Mutational analysis of a minibinder against a Pooideae glutathione transferase

The target is a glutathione transferase from the grass subfamily Pooideae, possibly a single domain of it. Its site consists of helices and loops with a little strand, and mixes hydrophobic and charged side chains. The binder has 65 residues, forming two helices joined by a loop.

Target sequence: MSLLQPFGKVPALQDGDLVLFEARAIAKYVLRKYKTEQADLLREGDPEEAVMVDVWTEVEAHQYHQALRLIMLECFLNPTLRGLPTNQEVVYEAVEKTKKVLEIYEARLSEHRYLAGDFFSFADLNHFASTFYIVDATPYGSLLDSYPRVKAWWEDLMSRPGLVAPGFESSSLV

Starting binder sequence: DFFLDQLFDFISQSPKLLAVLEFALGNFSNSEDRKKLKRILDRFKRNFARELRRRIREYRREYRR

Predicted structure:
């Protein structure tokens, strides 16, 4: 297939003649195309719900992912791919940034069952893979223990039918 | 380190998409939609696994000398 992702970040998805790239764009395409009344994760029929899904999707991209990034790099990728020891000073700073993000999530989840509101959405689903890697591949899954609403939210995600381990456990990268 | 950043983005974003595809497959009862999604998911898994191994080999070759 010569229709692979032109920037090399995420594998392309092909659906007939349509070729897509960028993970969130592909995800939204699938969720729009295959939605039902019971599985409408973008909530585009209600403008206020849809904008909250967008808000918390962007919070994942710019706050949550960015806070976890250095933890994953130092605790997982550097040891696994480069044979380098974890830089604990970098991890310590990244962990403190992550705690501040989780405080915000804890407050939000004290007011609503899920991030975008009292309904499960793409905003929640989009956190599954990176959170799974922190829990599975680093000692810092324990950070959730200090945030009971975040922990309950994560356990809800893990309990959902159709969600499985991402298939990309740390051992699969070796 | 440009290649390491690209590799991290690849391994962090592809599983997010995988989770969406698995969720969509689990929530549709239409047999034709399920068959189509299954083929898309299986192709995605194969292409991701192949591309991941290729990128790891390229990174190790480029930056371990």
């Amino acid at each position: 297939m010569s229709l692979l992702q032109p920037f090399g970040k995420v594998p392309a998805l092909q659906d007939g003649d349509l070729v897509l790239f960028e993970a969130r764009a592909i995800a939204k395409y699938v969720l729009r195309k295959y939605k039902t009344e019971q599985a409408d994760l973008l909530r585009e029929g209600d403008p206020e719900e849809a904008v909250m899904v967008d808000v918390w999707t962007e919070v994942e991209a710019h706050q949550y992912h960015q806070a976890l990034r250095l933890i994953m790099l130092e605790c997982f990728l550097n040891p696994t791919l480069r044979g380098l020891p974890t830089n604990q000073e970098v991890v310590y700073e990244a962990v403190e940034k992550t705690k501040k993000v989780l405080e915000i999530y804890e407050a939000r989840l004290s007011e609503h069952r899920y991030l975008a509101g009292d309904f499960f959405s793409f905003a929640d689903l989009n956190h599954f893979a990176s959170t799974f890697y922190i829990v599975d591949a680093t000692p810092y899954g324990s950070l959730l223990d200090s945030y009971p609403r975040v922990k309950a939210w994560w356990e809800d995600l893990m309990s959902r039918p159709g969600l499985v381990a991402p298939g990309f456990e740390s051992s699969s990268l070796v | 380190d440009f290649f390491l950043d690209q590799l991290f983005d690849f391994i962090s974003q592809s599983p997010k998409l995988l989770a969406v595809l698995e969720f969509a497959l689990g929530n549709f009862s239409n047999s034709e939609d399920r068959k189509k999604l299954k083929r898309i998911l299986d192709r995605f898994k194969r292409n991701f696994a192949r591309e991941l191994r290729r990128r790891i080999r390229e990174y190790r070759r480029e930056y371990r000398r």

All structures and binding outcomes here are computed predictions, not measurements. Each candidate is made from and compared with the current lead, initially the starting binder, and its mutations are dropped unless it takes the lead.

1. The first candidate changes K to S at position 16 and Y to W at position 59. It looks like a large step backward in predicted binding. No reliable complex emerges. In the lead, binder K16 forms a salt bridge with target E60, and binder Y59 hydrogen-bonds to target R82. Serine cannot keep the bridge and tryptophan lacks the hydroxyl, so either could be responsible.

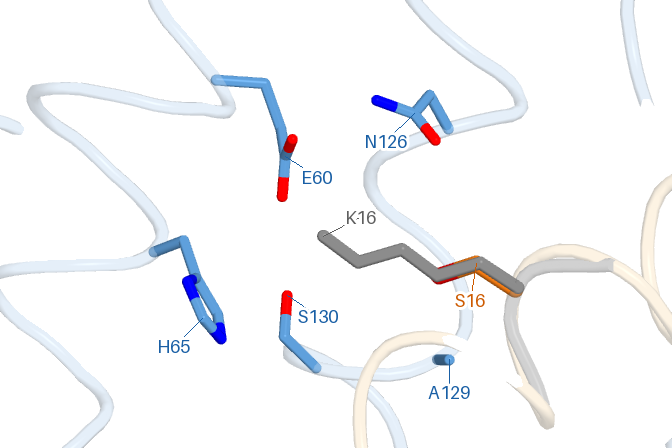
Close-up of K to S at position 16, with the old side chain gray, the new one orange and target residues, including E60, H65 and N126, blue. In every panel, a dashed line is a polar contact in that particular model; a bond that most other predictions lack is treated as absent in the text.

2. With E to R at position 22 and F to Y at position 23, predicted recognition of the target is better. Binder Y23 keeps the phenylalanine's packing against target L41, F120 and L125, reaches L163 and hydrogen-bonds to R160, suggesting a hydrophobic patch with a polar rim. Binder R22 trades packing on target V164 for glancing contacts nearby. This candidate becomes the current lead.

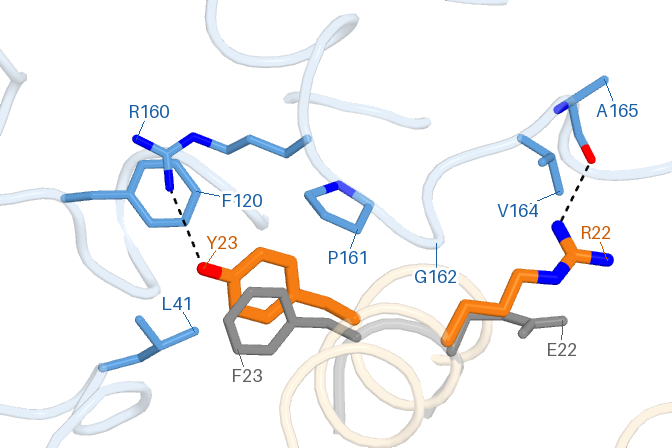
Mutations at binder positions 22 and 23, with target L41, F120, R160 and V164.

3. This candidate combines F to L at position 8, I to F at 11, S to L at 14 and Y to T at 23. It is predicted to associate far less readily than the current lead. Its placement is uncertain. Threonine probably cannot span the patch around target L41 and F120, though the ring lying on target M72 and L77 is also gone.

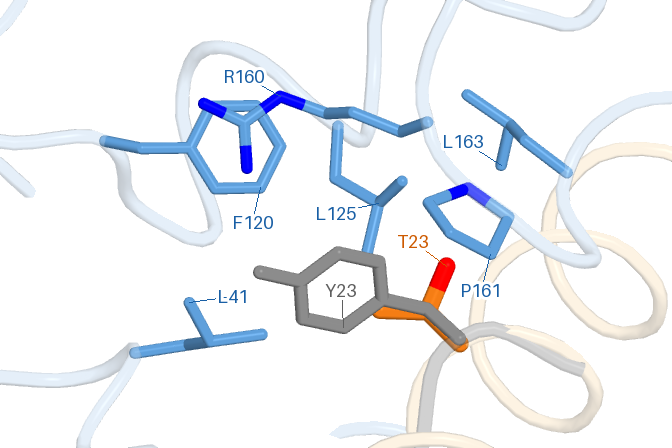
Y to T at position 23, with target L41, F120, L125 and R160.

4. The mutations are K to L at position 36, I to R at 40, R to K at 43 and R to E at 55. Predicted binding falls sharply. No dependable pose is found. Plausible causes are a charge replacing binder I40 against hydrophobic target L13, and loss of the hydrogen bond from binder R55 to the target G8 backbone.

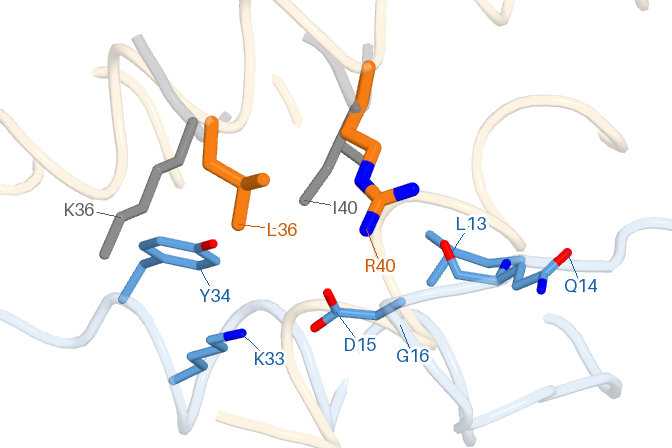
Mutations at binder positions 36 and 40, with the variant laid onto the earlier pose beside target L13, D15 and Y34.

5. With R to M at position 22, D to E at 33 and L to R at 37, expected recognition is much poorer. The binder has no well-defined placement. In the lead, binder D33 and L37 both rest on target Y34, and a charged arginine may cover that ring less well than leucine.

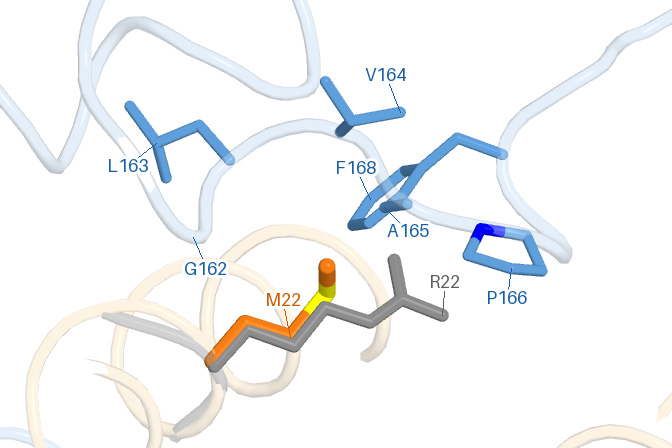
R to M at position 22, with target G162, A165 and P166.

6. This candidate carries K to S at position 16, L to R at 18, D to S at 33 and Y to F at 59. It is predicted to associate much less readily. Binder S16 loses the salt bridge to target E60 and only grazes N126 and A129. Binder F59 packs against target L81 and R82 without the hydrogen bond. Both polar losses may matter, as binder S33 still meets target Y34 and R18 makes no lasting contact.

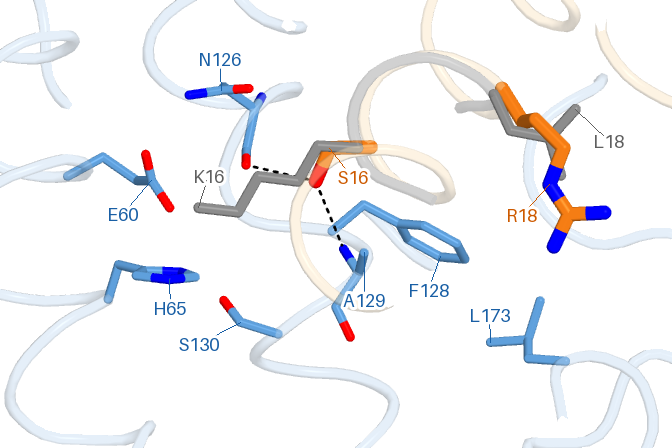
Mutations at binder positions 16 and 18, with target E60, N126 and A129.

7. The mutations are S to D at position 14, P to F at 15, R to E at 50 and E to K at 51. The mutant looks like a step backward in predicted binding. Yet binder F15 adds packing on target A129 and F132, while binder D14 and K51 meet target P11 and V10. Charges against nonpolar residues may be costly, and binder L4 leaves target L73, but the contacts give no clear explanation.

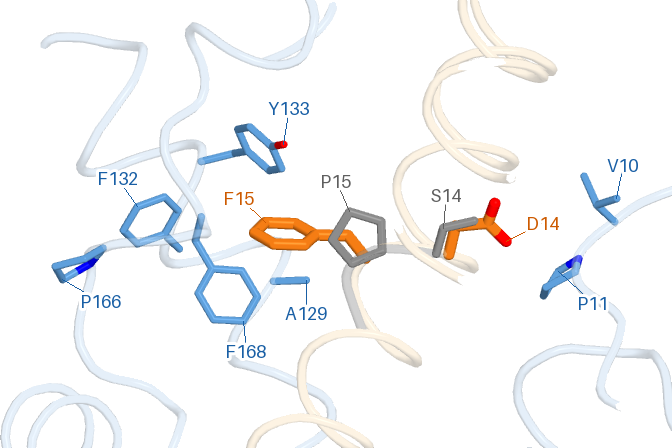
Mutations at binder positions 14 and 15, with target P11, A129, F132 and Y133.

8. With L to I at position 7, L to I at 18, L to H at 21 and R to K at 50, modelled recognition is far poorer. No convincing complex forms. Three changes are conservative and affect residues with little target contact. Suspicion therefore falls on the polar histidine, which replaces binder L21 against target V30.

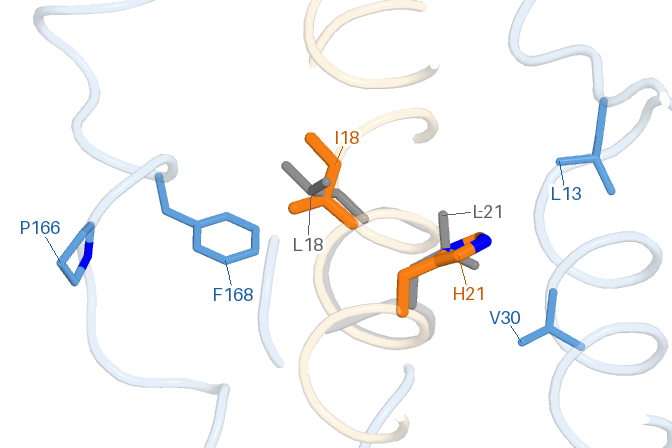
Mutations at binder positions 18 and 21, with target V30, P166 and F168.

9. This candidate changes D to P at position 5 and E to Q at 51. It is predicted to associate about as readily as the current lead. The salt bridge from binder D5 to target R69 disappears and so seems dispensable. Binder Q51 brushes target V10, as the glutamate does.

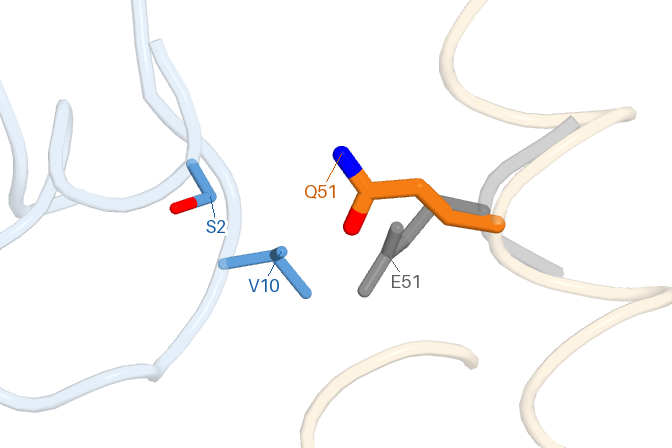
E to Q at position 51, with target S2 and V10.

10. The mutations are S to L at position 14 and Y to V at 59. Predicted binding weakens. Binder L14 gains packing on target P11, but the short V59 loses both the packing and the hydrogen bond with target R82. That loss may outweigh the gain, although position 14 could share the blame.

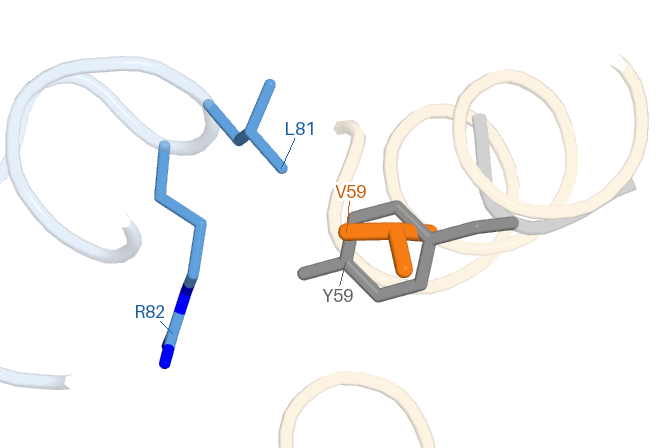
Y to V at position 59, with target L81 and R82.

11. With L to F at position 4, F to A at 8, L to I at 52 and Y to L at 63, predicted recognition is intact. Binder A8 gives up packing on target R69 and M72, while the larger F4 spreads over target L73, L77, L81 and R82. One ring may compensate for the other on this hydrophobic surface. Positions 52 and 63 contribute little contact in the variant.

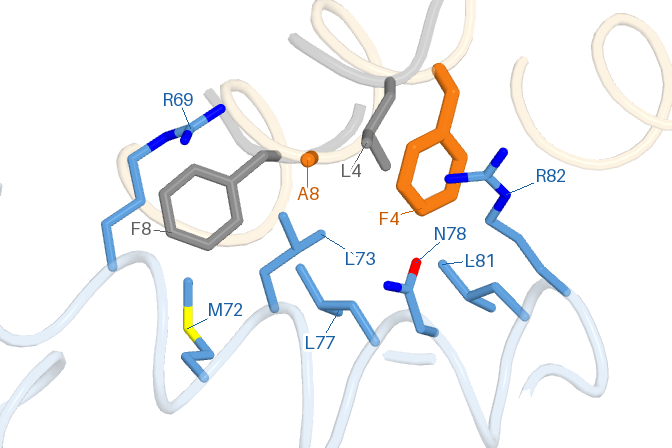
Mutations at binder positions 4 and 8, with target M72, L73, L77 and L81.

12. This candidate combines K to N at position 16, L to D at 37 and R to F at 55. It is expected to associate far less readily. The pose shifts, and binder N16 hydrogen-bonds to target N126 and A129 instead of pairing with E60. Binder D37 leaves target Y34, and binder F55 trades a backbone hydrogen bond for packing on target F7. The new contacts apparently fail to offset the losses.

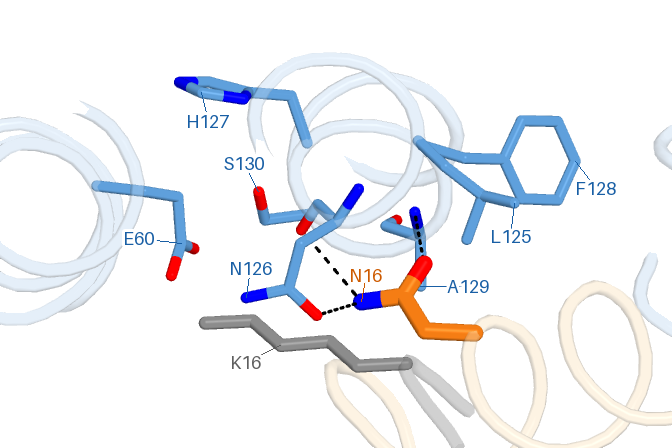
K to N at position 16, with target E60, N126 and A129.

13. The mutations are F to R at position 8 and V to I at 20. The mutant looks like a setback in predicted binding. Binder I20 keeps the valine's contacts with target A27, L31, F122 and L125. Binder R8 puts a positive charge near target R69, making repulsion the likelier cause, though crowding by isoleucine is not excluded.

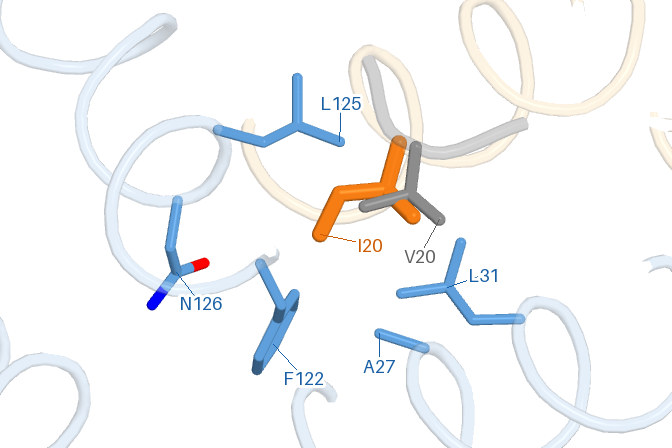
V to I at position 20, with target A27, L31, F122 and L125.

14. With S to Y at position 12, P to G at 15 and R to Q at 60, predicted recognition improves. Where serine only skims target H65, binder Y12 packs against target E60, H65 and S130 and hydrogen-bonds to E60, a plausible source of the gain. Binder G15 has less contact than proline, and binder Q60 has no steady partner. The hydrogen bond from binder Y23 to target R160 is lost, so it appears inessential. This candidate becomes the current lead.

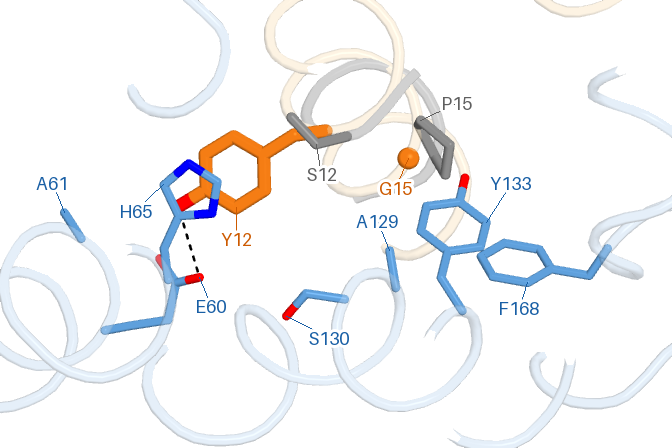
Mutations at binder positions 12 and 15, with target E60, H65, S130 and Y133.

15. This candidate carries D to P at position 5, F to Y at 8, F to Y at 10 and Q to D at 13. It is predicted to associate more readily than the current lead. Binder P5 exchanges the salt bridge with target R69 for packing on L73, and both tyrosines largely preserve their predecessors' contacts. Binder D13 keeps target A23 and moves from V10 to P11. These modest changes do not single out a cause. All four are carried forward in the new lead.

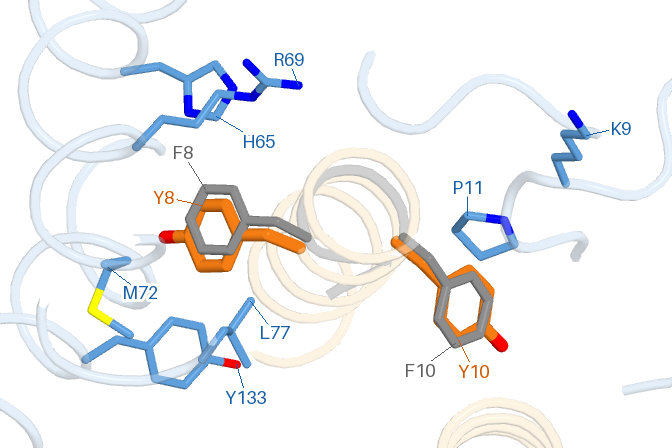
F to Y at positions 8 and 10, with target P11, H65, R69 and M72.

16. The mutations are I to L at position 40 and Y to E at 63. In predicted binding, this looks like a wash. Leucine covers target L13 as isoleucine does, and neither residue at position 63 engages the target steadily.

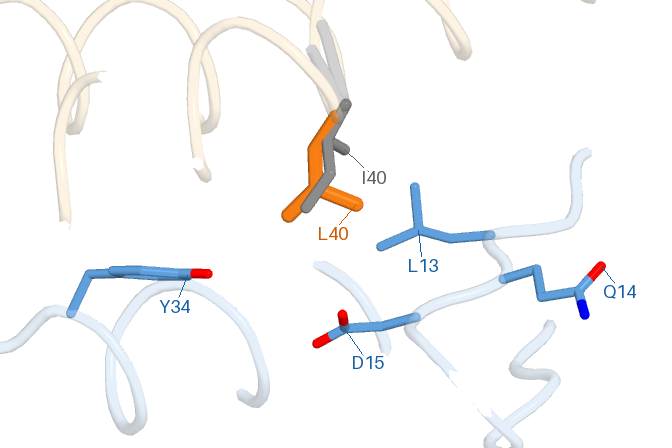
I to L at position 40, with target L13, Q14 and Y34.

17. With Y to W at position 12, L to E at 21, R to M at 43 and N to V at 47, computed recognition is much poorer. The complex is poorly defined. Binder E21 would place a charge against hydrophobic target V30. The bulkier W12 also removes the hydroxyl that bonds to target E60, and the effects cannot be separated.

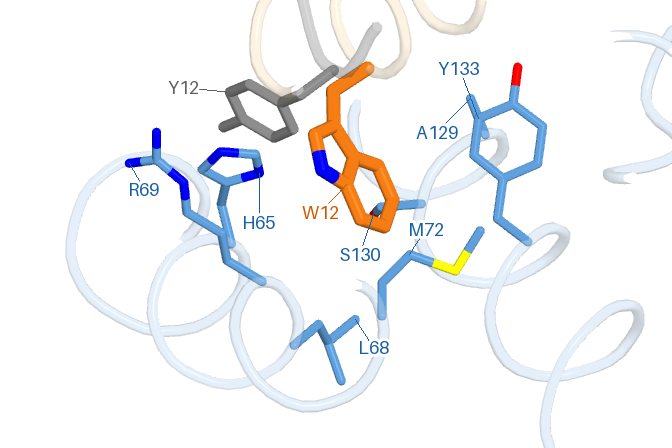
Y to W at position 12, with target H65, S130 and Y133.

18. This candidate changes Y to K at position 12, F to L at 28 and K to E at 45. It is predicted to associate about as readily as the current lead. Binder K12 retains only target H65, binder L28 retains only target Y34, and E45 has no steady partner. New contacts, including a hydrogen bond from binder D9 to target H65, may compensate. Tyrosine at position 12 is thus not indispensable.

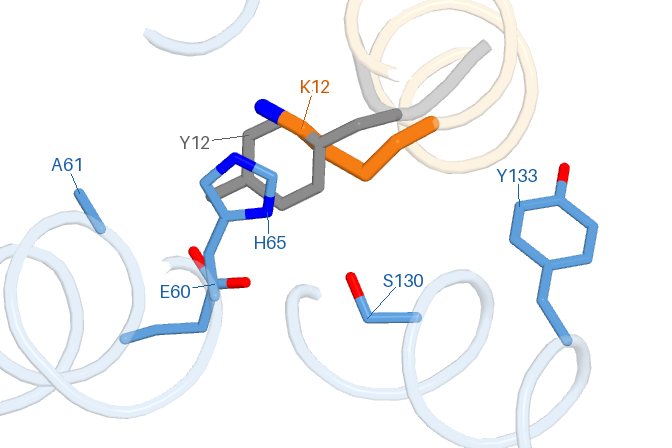
Y to K at position 12, with target E60, H65 and S130.

19. The mutations are P to E at position 5, Q to E at 6, L to I at 18 and R to N at 64. Predicted binding is essentially unchanged. Binder E5 and E6 form salt bridges with target R69 and K9, binder I18 meets target P166, and N64 makes no lasting contact. The bridges may gain little because water competes for the same charges.

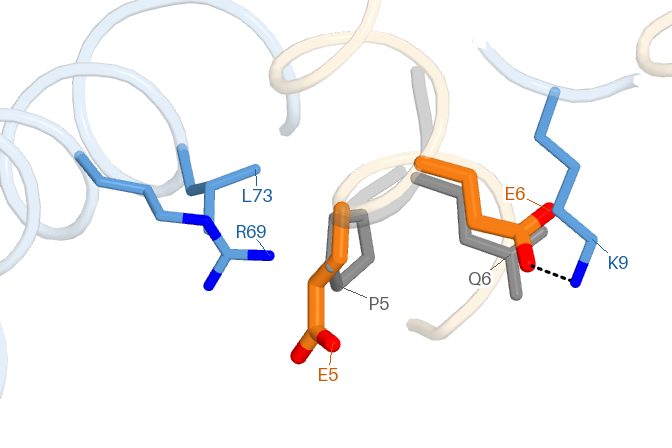
Mutations at binder positions 5 and 6, with target K9, R69 and L73.

The best design is candidate 15, which also carries the mutations of candidates 2 and 14. It is predicted to bind far better than the starting binder, with a confidently modelled interface.

Final binder sequence: DFFLPQLYDYIYDSGKLLAVLRYALGNFSNSEDRKKLKRILDRFKRNFARELRRRIREYQREYRR

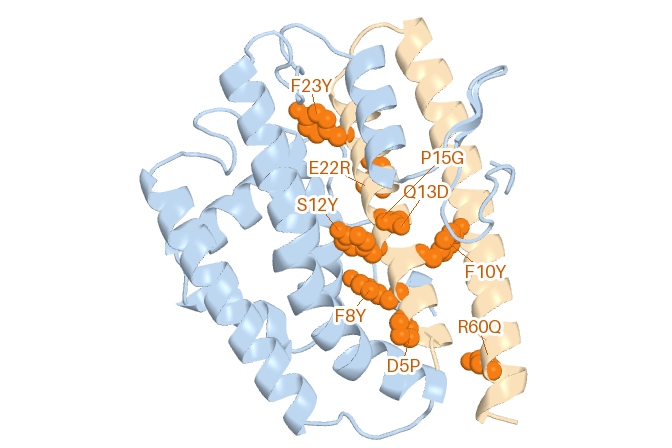
The final complex, with the target pale blue, the binder pale orange and side chains that differ from the start as orange spheres.

The predictions favor a binder whose first helix lays nonpolar side chains along the site. Binder L17, V20 and L21 cover the target surface around A27, V30 and L31, and an aromatic residue at position 23 covers target L41, F120 and L125. A ring at position 8, or possibly at 4 instead, suits the region around target L77. Among polar contacts, the predictions favor binder K16 pairing with target E60, while position 12 accommodates tyrosine or lysine beside target H65. On the second helix, they favor leucine at 37 against target Y34, isoleucine or leucine at 40 against target L13, arginine at 55 bonding to the target backbone, and tyrosine at 59 against target R82.

The predictions disfavor short polar residues at position 16, polar or charged residues at 21 and 37, arginine at 8 or 40, and replacement of binder S14, R55 or Y59. Extra salt bridges from positions 5 and 6 bring no predicted benefit. Because every candidate combines mutations, each of these preferences remains an inference.